The target is the DUF1858 domain-containing protein from Bacteria candidate phyla.

Target sequence: MEKISKDMHVEAVLTEYPGLTKVFIELGLPCLVCGQSYWGTIADLAEKHHVNVDTLIDKLNEELRKVNEKL

Starting nanobody, numbered sequentially along the chain: QVQLVESGGGLVQAGGSLRLSCAASGFTSSIYSMRWYRQAPGKEREWVAAIYSKGGNTYYADSVKGRFTISRDNAKNTVYLQMNSLKPEDTAVYYCNVLVIRSLKSVEQYWGQGTQVTVSA

Co-folded model of the target and the binder:
């Protein structure tokens, strides 16, 4: 299972793992299907919205692990 | 060659409905998202709605939620935008957009040529 990293494209991650959308919402980040200005990497989004990228990545990977463990 | 062809635009009175279509051809990936954007004169292009191939999840901008419905026909590689209760503020060129996922770090983006929607008061 590939871990989520900050250089991954946000829309690609959400297309592959739609359940991770809630992590972005919980951190106050806009829905990334929501705007032309947010298409880019996870790092780009975090920087634009002043969110700590390491925190975002940790929560994304935590949520991904939960999905895999429920199988 | 990837091609996106929009259709269904036109002139309609406020309160009316239109259905936009975007037919996609020429790509082989099964993992993609399809979206509608719009751009009014003198304004920045804005996102309207999206539908994802995996899981079929749909998402909408707040300004159109409850009025617009995005859907797709997988057999035809075609996405639709049903626009109801149209308002003059919905006047714009509507663009179809496809994001093709090659990997989590590599995506390709394709745009249609746009279709005009005009909503008169």
């Amino acid at each position: 299972m590939e871990k989520i990293s900050k250089d991954m494209h946000v829309e690609a991650v959400l297309t592959e793992y739609p359940g991770l959308t809630k992590v972005f919402i919980e951190l106050g980040l806009p829905c990334l299907v929501c705007g032309q200005s947010y298409w880019g990497t996870i790092a780009d989004l975090a920087e634009k919205h002043h969110v700590n990228v390491d925190t975002l990545i940790d929560k994304l990977n935590e949520e991904l692990r939960k999905v895999n463990e429920k199988l | 060659q990837v091609q996106l062809v929009e259709s269904g635009g036109g002139l309609v009175q406020a309160g009316g409905s239109l259905r936009l279509s975007c037919a996609a051809s020429g790509f082989t990936s099964s993992i993609y998202s399809m979206r509608w954007y719009r751009q009014a004169p003198g304004k920045e292009r804005e996102w309207v709605a999206a539908i994802y191939s995996k899981g079929g999840n749909t998402y909408y901008a707040d300004s159109v939620k409850g009025r617009f419905t995005i859907s797709r026909d997988n057999a035809k590689n075609t996405v639709y935008l049903q626009m109801n209760s149209l308002k003059p503020e919905d006047t714009a060129v509507y663009y179809c957009n496809v994001l093709v996922i090659r990997s989590l770090k590599s995506v390709e983006q394709y745009w249609g040529q746009g279709t005009q929607v005009t909503v008169s008061a």

Nothing here was tested at the bench: the structures, and every effect on binding, are model predictions.

The first mutant carried two replacements, Y59→L in CDR2 and L104→A in CDR3. Computed binding went down, so the starting nanobody remained the parent. There, Y59 lay against the target's V33, while L104 touched the target's M8, A12, V13 and E16 and made a backbone-to-backbone hydrogen bond with H9. The mutant's pose was too uncertain to show what the new side chains touched. One plausible reason for the drop is lost nonpolar surface at 104, since alanine is much smaller than leucine, but the share of each replacement is unknown.

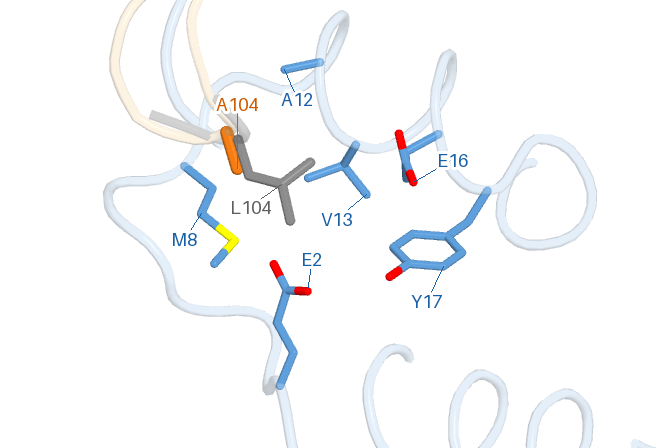
L104→A beside target residues E2, M8, A12, V13, E16 and Y17; in all close-ups the old side chain is gray, the new one orange and the target's residues blue. These views use one predicted model apiece and draw its polar contacts as dashes; the text goes by what most predictions agree on, which may be fewer bonds.

The next mutant combined Y32→W in CDR1 with I101→P in CDR3. It was expected to enhance affinity, and it became the parent. The two positions themselves kept their neighbors: residue 32 still only grazed the target's T15, and residue 101 still rested against A12 and T15. The changes came nearby. I31 now met T15 and E16, and S33 gained a hydrogen bond to T15, while Y52 lost V33 and L104 lost A12. The gain may therefore owe more to the added CDR1 contacts around T15 than to anything the new side chains touched directly.

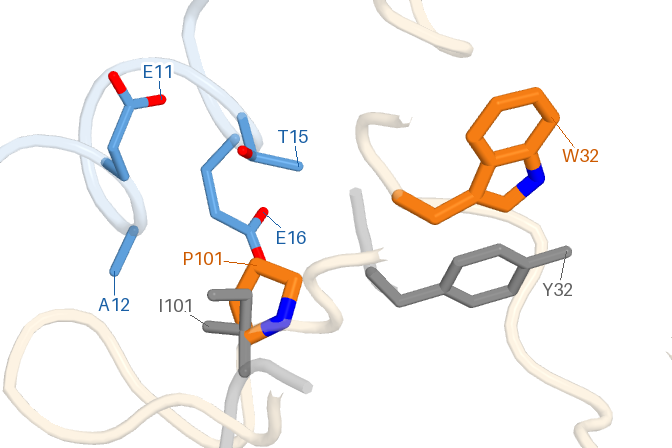
Y32→W and I101→P beside target residues E11, A12, T15 and E16.

Y59→W in CDR2 was then paired with P101→E in CDR3, and the predicted effect was strongly negative; the parent stayed. In the parent, Y59 lay against the target's L32, and P101 against A12 and T15. No reliable pose came out for the mutant, so its contacts can't be compared. Glutamate probably suited this spot badly, because it brings a negative charge close to the target's acidic E16. What W59 did on its own can't be told from this pair.

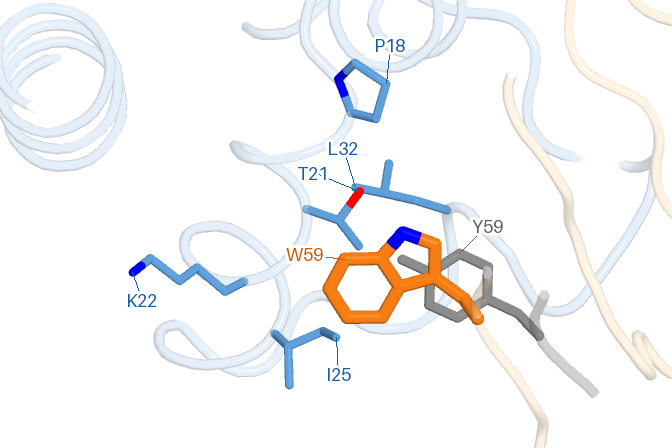
Y59→W beside target residues P18, T21, K22, I25 and L32.

I31→M in CDR1 and Y59→K in CDR2 came together in the following mutant. Computed binding fell sharply and the parent was kept. I31 had been touching the target's T15 and E16, and Y59 its L32. Again the model gave no dependable placement. Lysine at 59 would set a charged side chain where an aromatic one had faced nonpolar L32, which may explain part of the loss; the contribution of M31 is open.

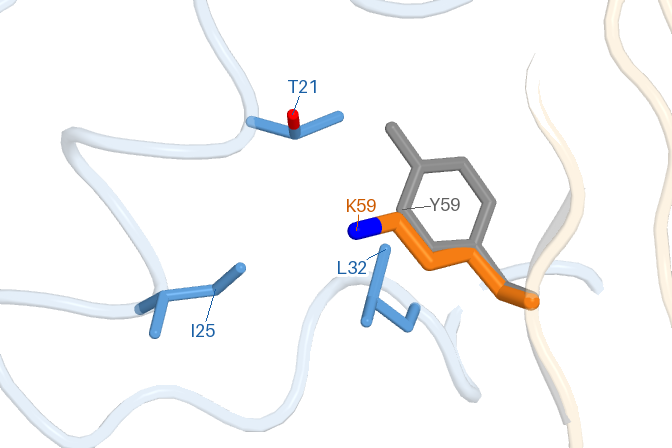
Y59→K, laid onto the earlier design's pose, beside target residues T21, I25 and L32.

With S33→T in CDR1 and K105→R in CDR3, computed binding went up, and this mutant became the parent. T33 kept the hydrogen bond to the target's T15. K105 had touched D7 and M8 and formed a salt bridge with D7; R105 kept all of that and added a salt bridge with E2 and a hydrogen bond to S5. Elsewhere, A50 and Y52 gained contact with V33, and Y52 a hydrogen bond to T21, while Y37 lost its hydrogen bonds to the backbone of G35 and Q36. The likeliest reason is that arginine's positive charge served two acidic residues instead of one, although T33 was never tried without it.

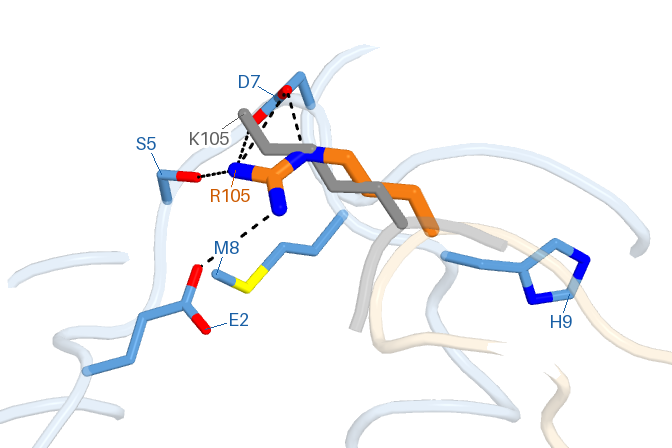
K105→R beside target residues E2, S5, D7, M8 and H9.

Y52→E and Y59→T, both in CDR2, made up the next mutant, which was expected to reduce affinity severely. The parent stayed. Y52 had touched the target's L14, T15, P18 and V33 and hydrogen-bonded to T21; E52 kept only V33. Y59 had met T21 and V33, whereas T59 just brushed C34. The damage spread, with I31 losing E16, T33 its hydrogen bond to T15, and W47 its contact with V33. Replacing two aromatic side chains with smaller, more polar ones, one of them charged, probably stripped this largely nonpolar surface of its cover.

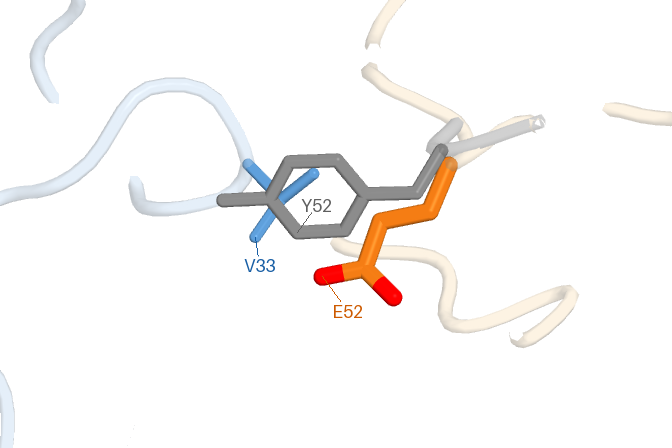
Y52→E, with the old binder laid onto the new pose, beside target residue V33.

In another mutant, K54→Y in CDR2 accompanied Q109→V in CDR3. The predicted effect was again strongly negative, and the parent was retained. K54 had formed a salt bridge with the target's E16, hydrogen-bonded to that residue's backbone and leaned on P18; Y54 made only glancing contact with T15, E16 and P18. V109 still met W39, as Q109 had. A50 lost V33, Y52 its hydrogen bond to T21, and V107 lost W39. Uncharged tyrosine can't form the salt bridge with E16, which is a reasonable explanation for at least some of the drop.

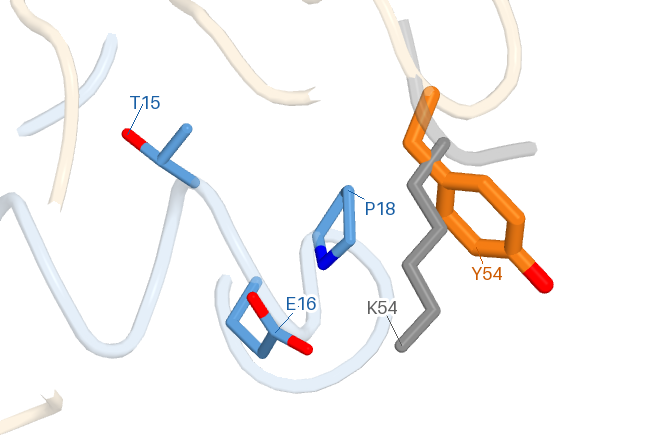
K54→Y beside target residues T15, E16 and P18.

Two neighboring CDR1 replacements, I31→M and W32→L, were tested together. Computed binding went down, and the parent did not change. I31 had touched the target's T15 and E16, and W32 had only skimmed T15; neither new side chain held a lasting contact. Y52 also lost its hydrogen bond to T21, and K54 the one to the backbone of E16. Since W32 had little direct contact to lose, the missing I31 contacts look like the better explanation, but the pair doesn't prove it.

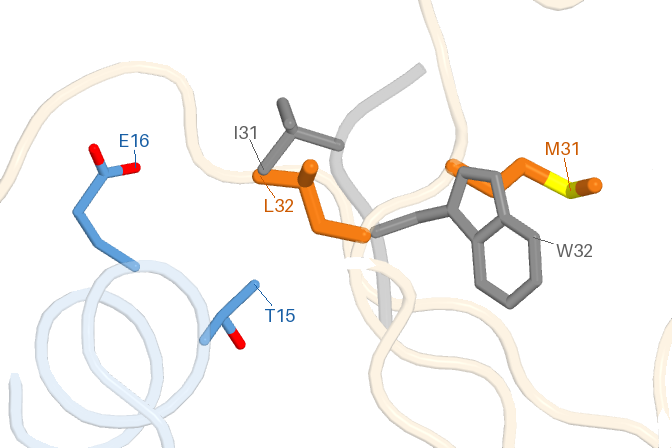
I31→M and W32→L, with the old binder laid onto the new pose, beside target residues T15 and E16.

Lysine went in at two places in the next mutant, Y59→K in CDR2 and Q109→K in CDR3. It was expected to reduce affinity, and the parent stood. Y59 had rested against the target's T21 and V33, while K59 merely grazed T21. K109 kept the contact with W39. Other losses were A50 with V33, Y52's hydrogen bond to T21, and V107 with W39. At 59, lysine gave up aromatic surface for a charge that nonpolar V33 can't use, a likely part of the cause.

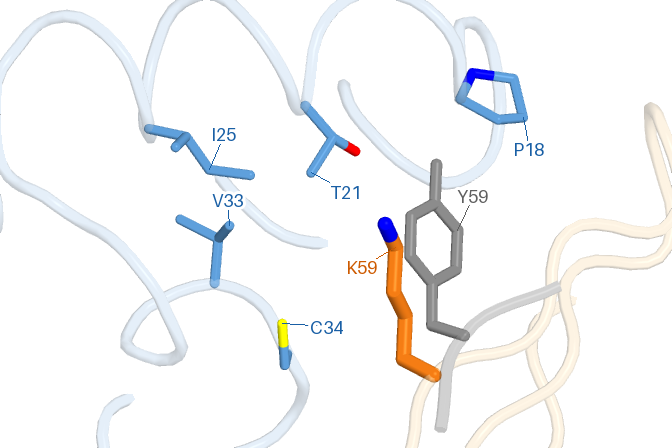
Y59→K beside target residues P18, T21, I25, V33 and C34.

L99→F and L104→H, both in CDR3, followed. Computed binding went down by a large margin, leaving the parent in place. F99 touched the target's H9 and E11, where L99 had met E11 and W39. L104 had reached E2, M8, V13, E16 and Y17; H104 kept M8 and gained a hydrogen bond to E16. The backbone hydrogen bond between 104 and H9 survived, but K54 lost P18. Histidine is more polar than leucine, so it probably made a poorer partner for M8 and V13, and the new hydrogen bond did not make up the difference.

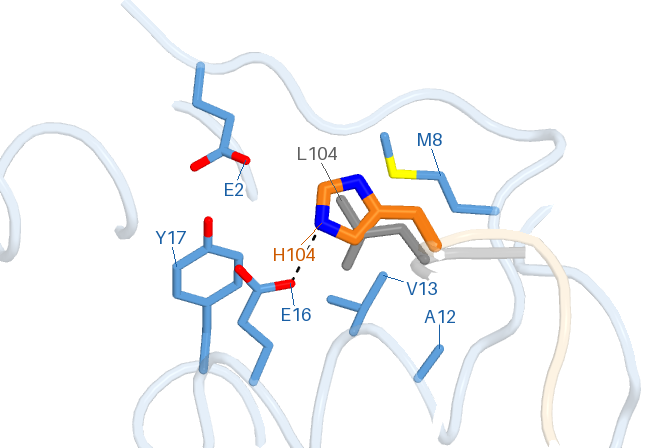
L104→H beside target residues E2, M8, A12, V13, E16 and Y17.

The mutant with P101→L and L104→F, also in CDR3, had a strongly negative predicted effect, and the parent was kept. L101 held on to the target's A12 but lost T15. F104 touched M8, A12, V13, E16 and Y17, gave up E2, and retained the backbone hydrogen bond with H9. W47 gained L32 and K54 gained contact with E16, while I31 lost E16, A50 lost V33 and Y52 its hydrogen bond to T21. These mixed changes don't account clearly for so large a drop. Phenylalanine's greater bulk may have suited the site less well than leucine.

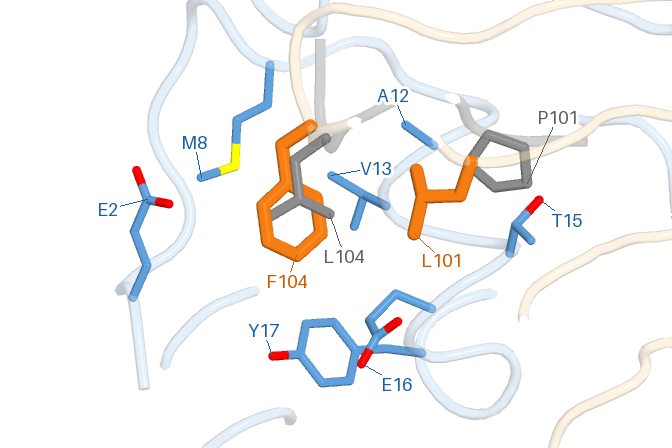
P101→L and L104→F beside target residues E2, M8, A12, V13, T15, E16 and Y17.

K54→N in CDR2 was joined with P101→G in CDR3. This mutant was expected to reduce affinity greatly, so the parent remained. K54's salt bridge and backbone hydrogen bond with the target's E16 disappeared, as did its contact with P18, and G101 no longer held A12 and T15. A50 also lost V33, and Y52 its hydrogen bond to T21. Both replacements removed side-chain bulk, and asparagine removed the positive charge as well, which fits the result without dividing the blame.

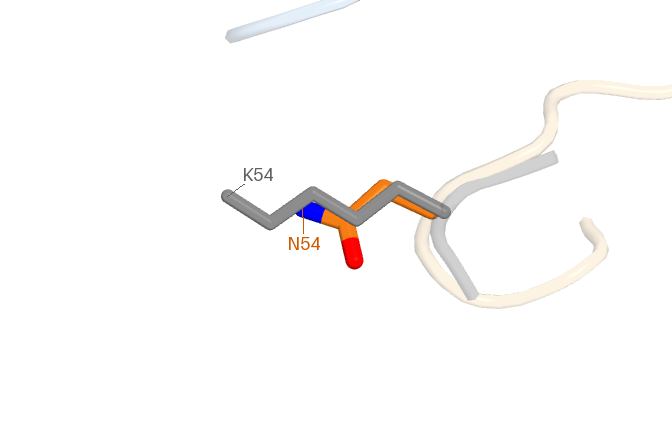
K54→N, with the old binder laid onto the new pose and no target residue close enough to be drawn.

Y52→W in CDR2 and P101→T in CDR3 were combined next, and computed binding went down, though not drastically. The parent stayed. W52 still lay against the target's T15, P18 and V33, but hydrogen-bonded to the backbone of L14 instead of to T21. T101 kept both A12 and T15, and K54 lost P18. Most of the interface survived, so the contacts offer no firm reason for the decline.

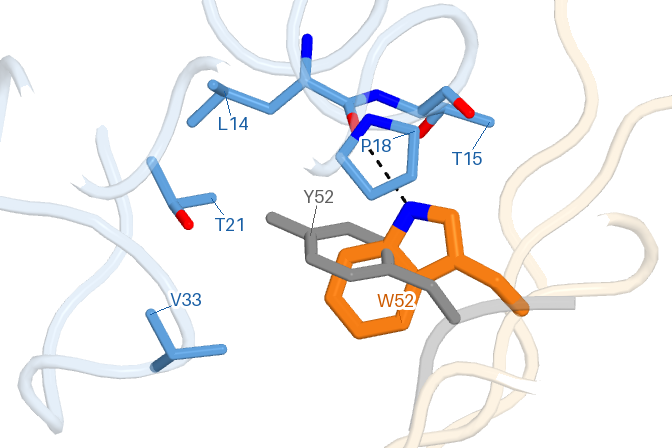
Y52→W beside target residues L14, T15, P18, T21 and V33.

R35→K in CDR1 and Y59→F in CDR2 left computed binding essentially unchanged, and the parent was not replaced. R35 had rested against the target's L32; K35 made slight contact with E11, V33, Q36 and W39. F59 kept T21 but not V33. Y52 lost both V33 and its hydrogen bond to T21, yet the prediction held steady. Both replacements were conservative, one preserving the positive charge and the other the aromatic ring, which may be why little changed.

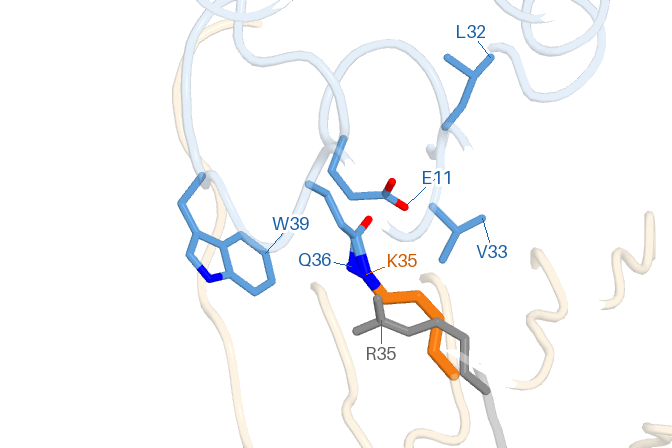
R35→K beside target residues E11, L32, V33, Q36 and W39.

In CDR3, L99→G was paired with R105→Q, and the predicted effect was strongly negative; the parent was retained. G99 only skimmed the target's T15, where L99 had met E11 and W39. Q105 kept M8 but lost the salt bridges with E2 and D7 and the hydrogen bond to S5. R35 gained a hydrogen bond to the backbone of G35 and contact with S37, and W47 picked up Q36, but W47 and A50 both lost V33 and Y52 lost its hydrogen bond to T21. Uncharged glutamine can't form salt bridges with the acidic residues, a probable contributor alongside the missing leucine.

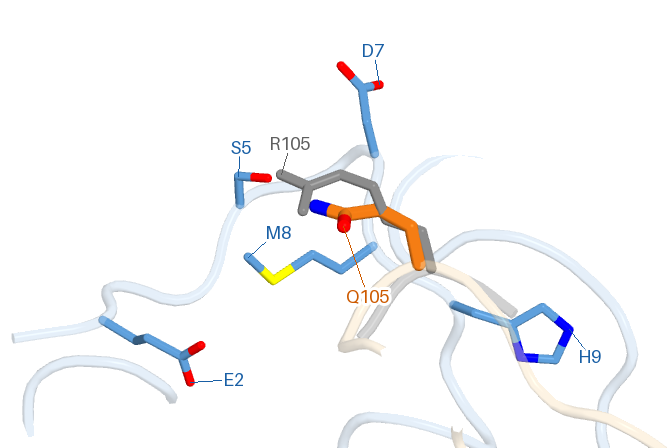
R105→Q beside target residues E2, S5, D7, M8 and H9.

R35→L in CDR1 and V107→A in CDR3 were expected to enhance affinity, and their mutant became the parent. L35 stayed against the target's L32. A107 kept W39 but gave up H9 and A12, and L99 gained T15. An uncharged leucine is a more natural neighbor for nonpolar L32 than arginine is, which may account for the gain. Whether the smaller side chain at 107 helped or was merely tolerated isn't clear.

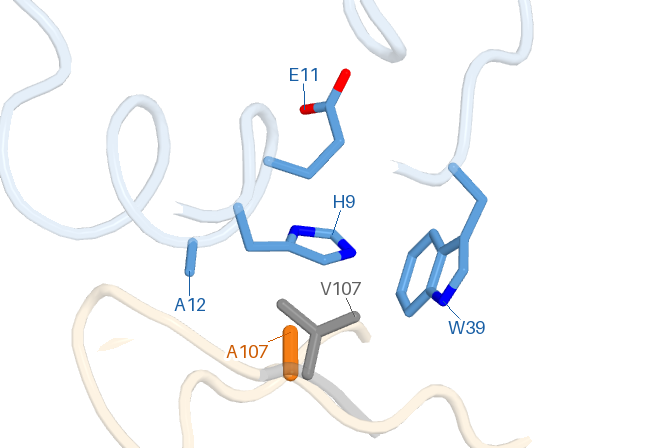
V107→A beside target residues H9, E11, A12 and W39.

I31→M was then tried with L35→R, which restored the original arginine. Computed binding went down, and the parent stayed. M31 kept the target's E16 but lost T15. R35 left L32 for a salt bridge with E11 and a hydrogen bond to S37, and L99 lost T15. The new polar contacts apparently didn't repay the nonpolar ones given up, though the two replacements can't be separated.

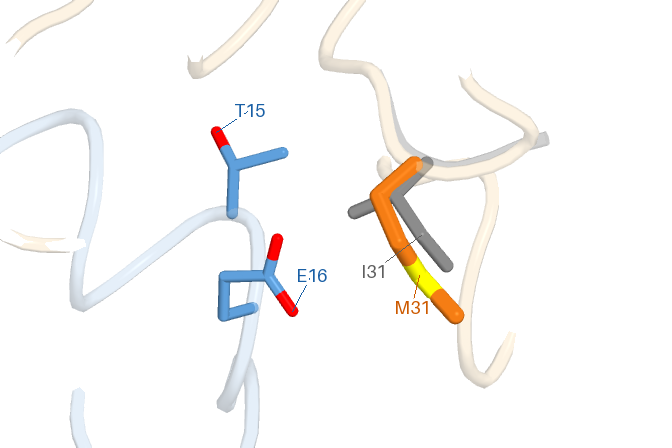
I31→M beside target residues T15 and E16.

P101→E came with A107→V, a return to the original valine. This mutant was expected to reduce affinity severely, and the parent was kept. E101 still touched the target's A12 and T15 but now also sat close to E16, which carries the same charge. V107 recovered H9 and A12 while keeping W39, K54 gained a salt bridge with E16, and L99 lost T15. Repulsion between E101 and E16 is the most likely reason, and the contacts regained by valine did not offset the loss.

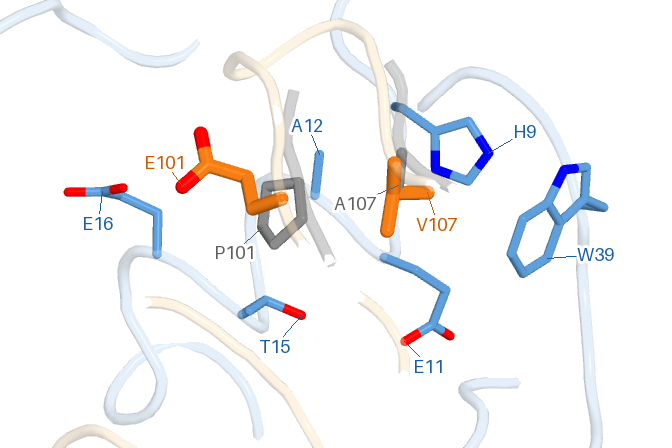
P101→E and A107→V beside target residues H9, E11, A12, T15, E16 and W39.

L99→Y and P101→Q gave a mutant whose computed binding fell sharply, and the parent stood. Y99 kept the target's E11, L32 and W39 but lost T15. Q101 held A12 and T15, touched E16, and added hydrogen bonds to E16 and to the backbone of A12. K54 gained a salt bridge with E16, and A107 exchanged W39 for A12. On contacts alone this drop is hard to explain; both new side chains are more polar than the ones they replaced, which may have cost more than the hydrogen bonds returned.

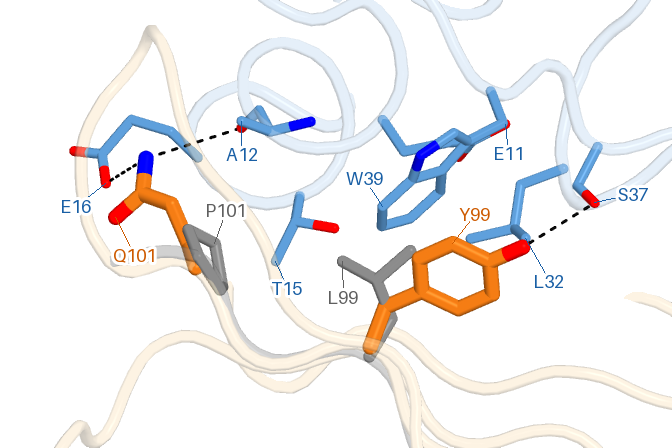
L99→Y and P101→Q beside target residues E11, A12, T15, E16, L32, S37 and W39.

The best design overall was the mutant that introduced R35→L and V107→A. It also carries Y32→W, S33→T, I101→P and K105→R, and its computed binding is far better than that of the starting nanobody.

Final sequence: QVQLVESGGGLVQAGGSLRLSCAASGFTSSIWTMLWYRQAPGKEREWVAAIYSKGGNTYYADSVKGRFTISRDNAKNTVYLQMNSLKPEDTAVYYCNVLVPRSLRSAEQYWGQGTQVTVSA

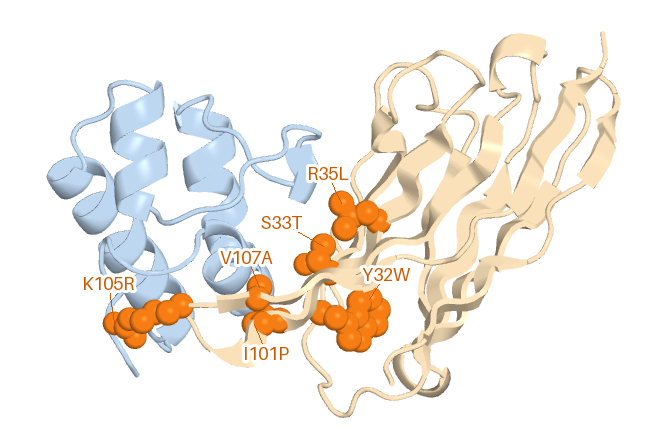
The whole final complex, target pale blue and binder pale orange, with the side chains that differ from the start as orange spheres.

For this target, the predictions favor a mostly nonpolar binder surface with positive charge at two places. At 105, arginine reaches the target's E2 and D7, and at 54, lysine serves E16; the mutants that lost either charge fell far. Leucine is favored at 99 and 104, where every substitute tried came with a drop, including aromatic ones. Proline is favored at 101, beside A12 and T15, and glutamate there looks especially unwise so close to E16. Isoleucine at 31 did better than methionine in each pairing tried.

In CDR2, the predictions favor tyrosine at 52 and an aromatic residue at 59, where phenylalanine was about as good as tyrosine. Tryptophan at 59 appeared only beside E101, so it remains unresolved. At 35, leucine against L32 looks better than a charged side chain. Tryptophan at 32, threonine at 33 and alanine at 107 belong to the best design, but their separate value is unproven, as is any preference at 109. Nearly all of these replacements were tested in pairs, so each preference is a starting point for single-replacement tests.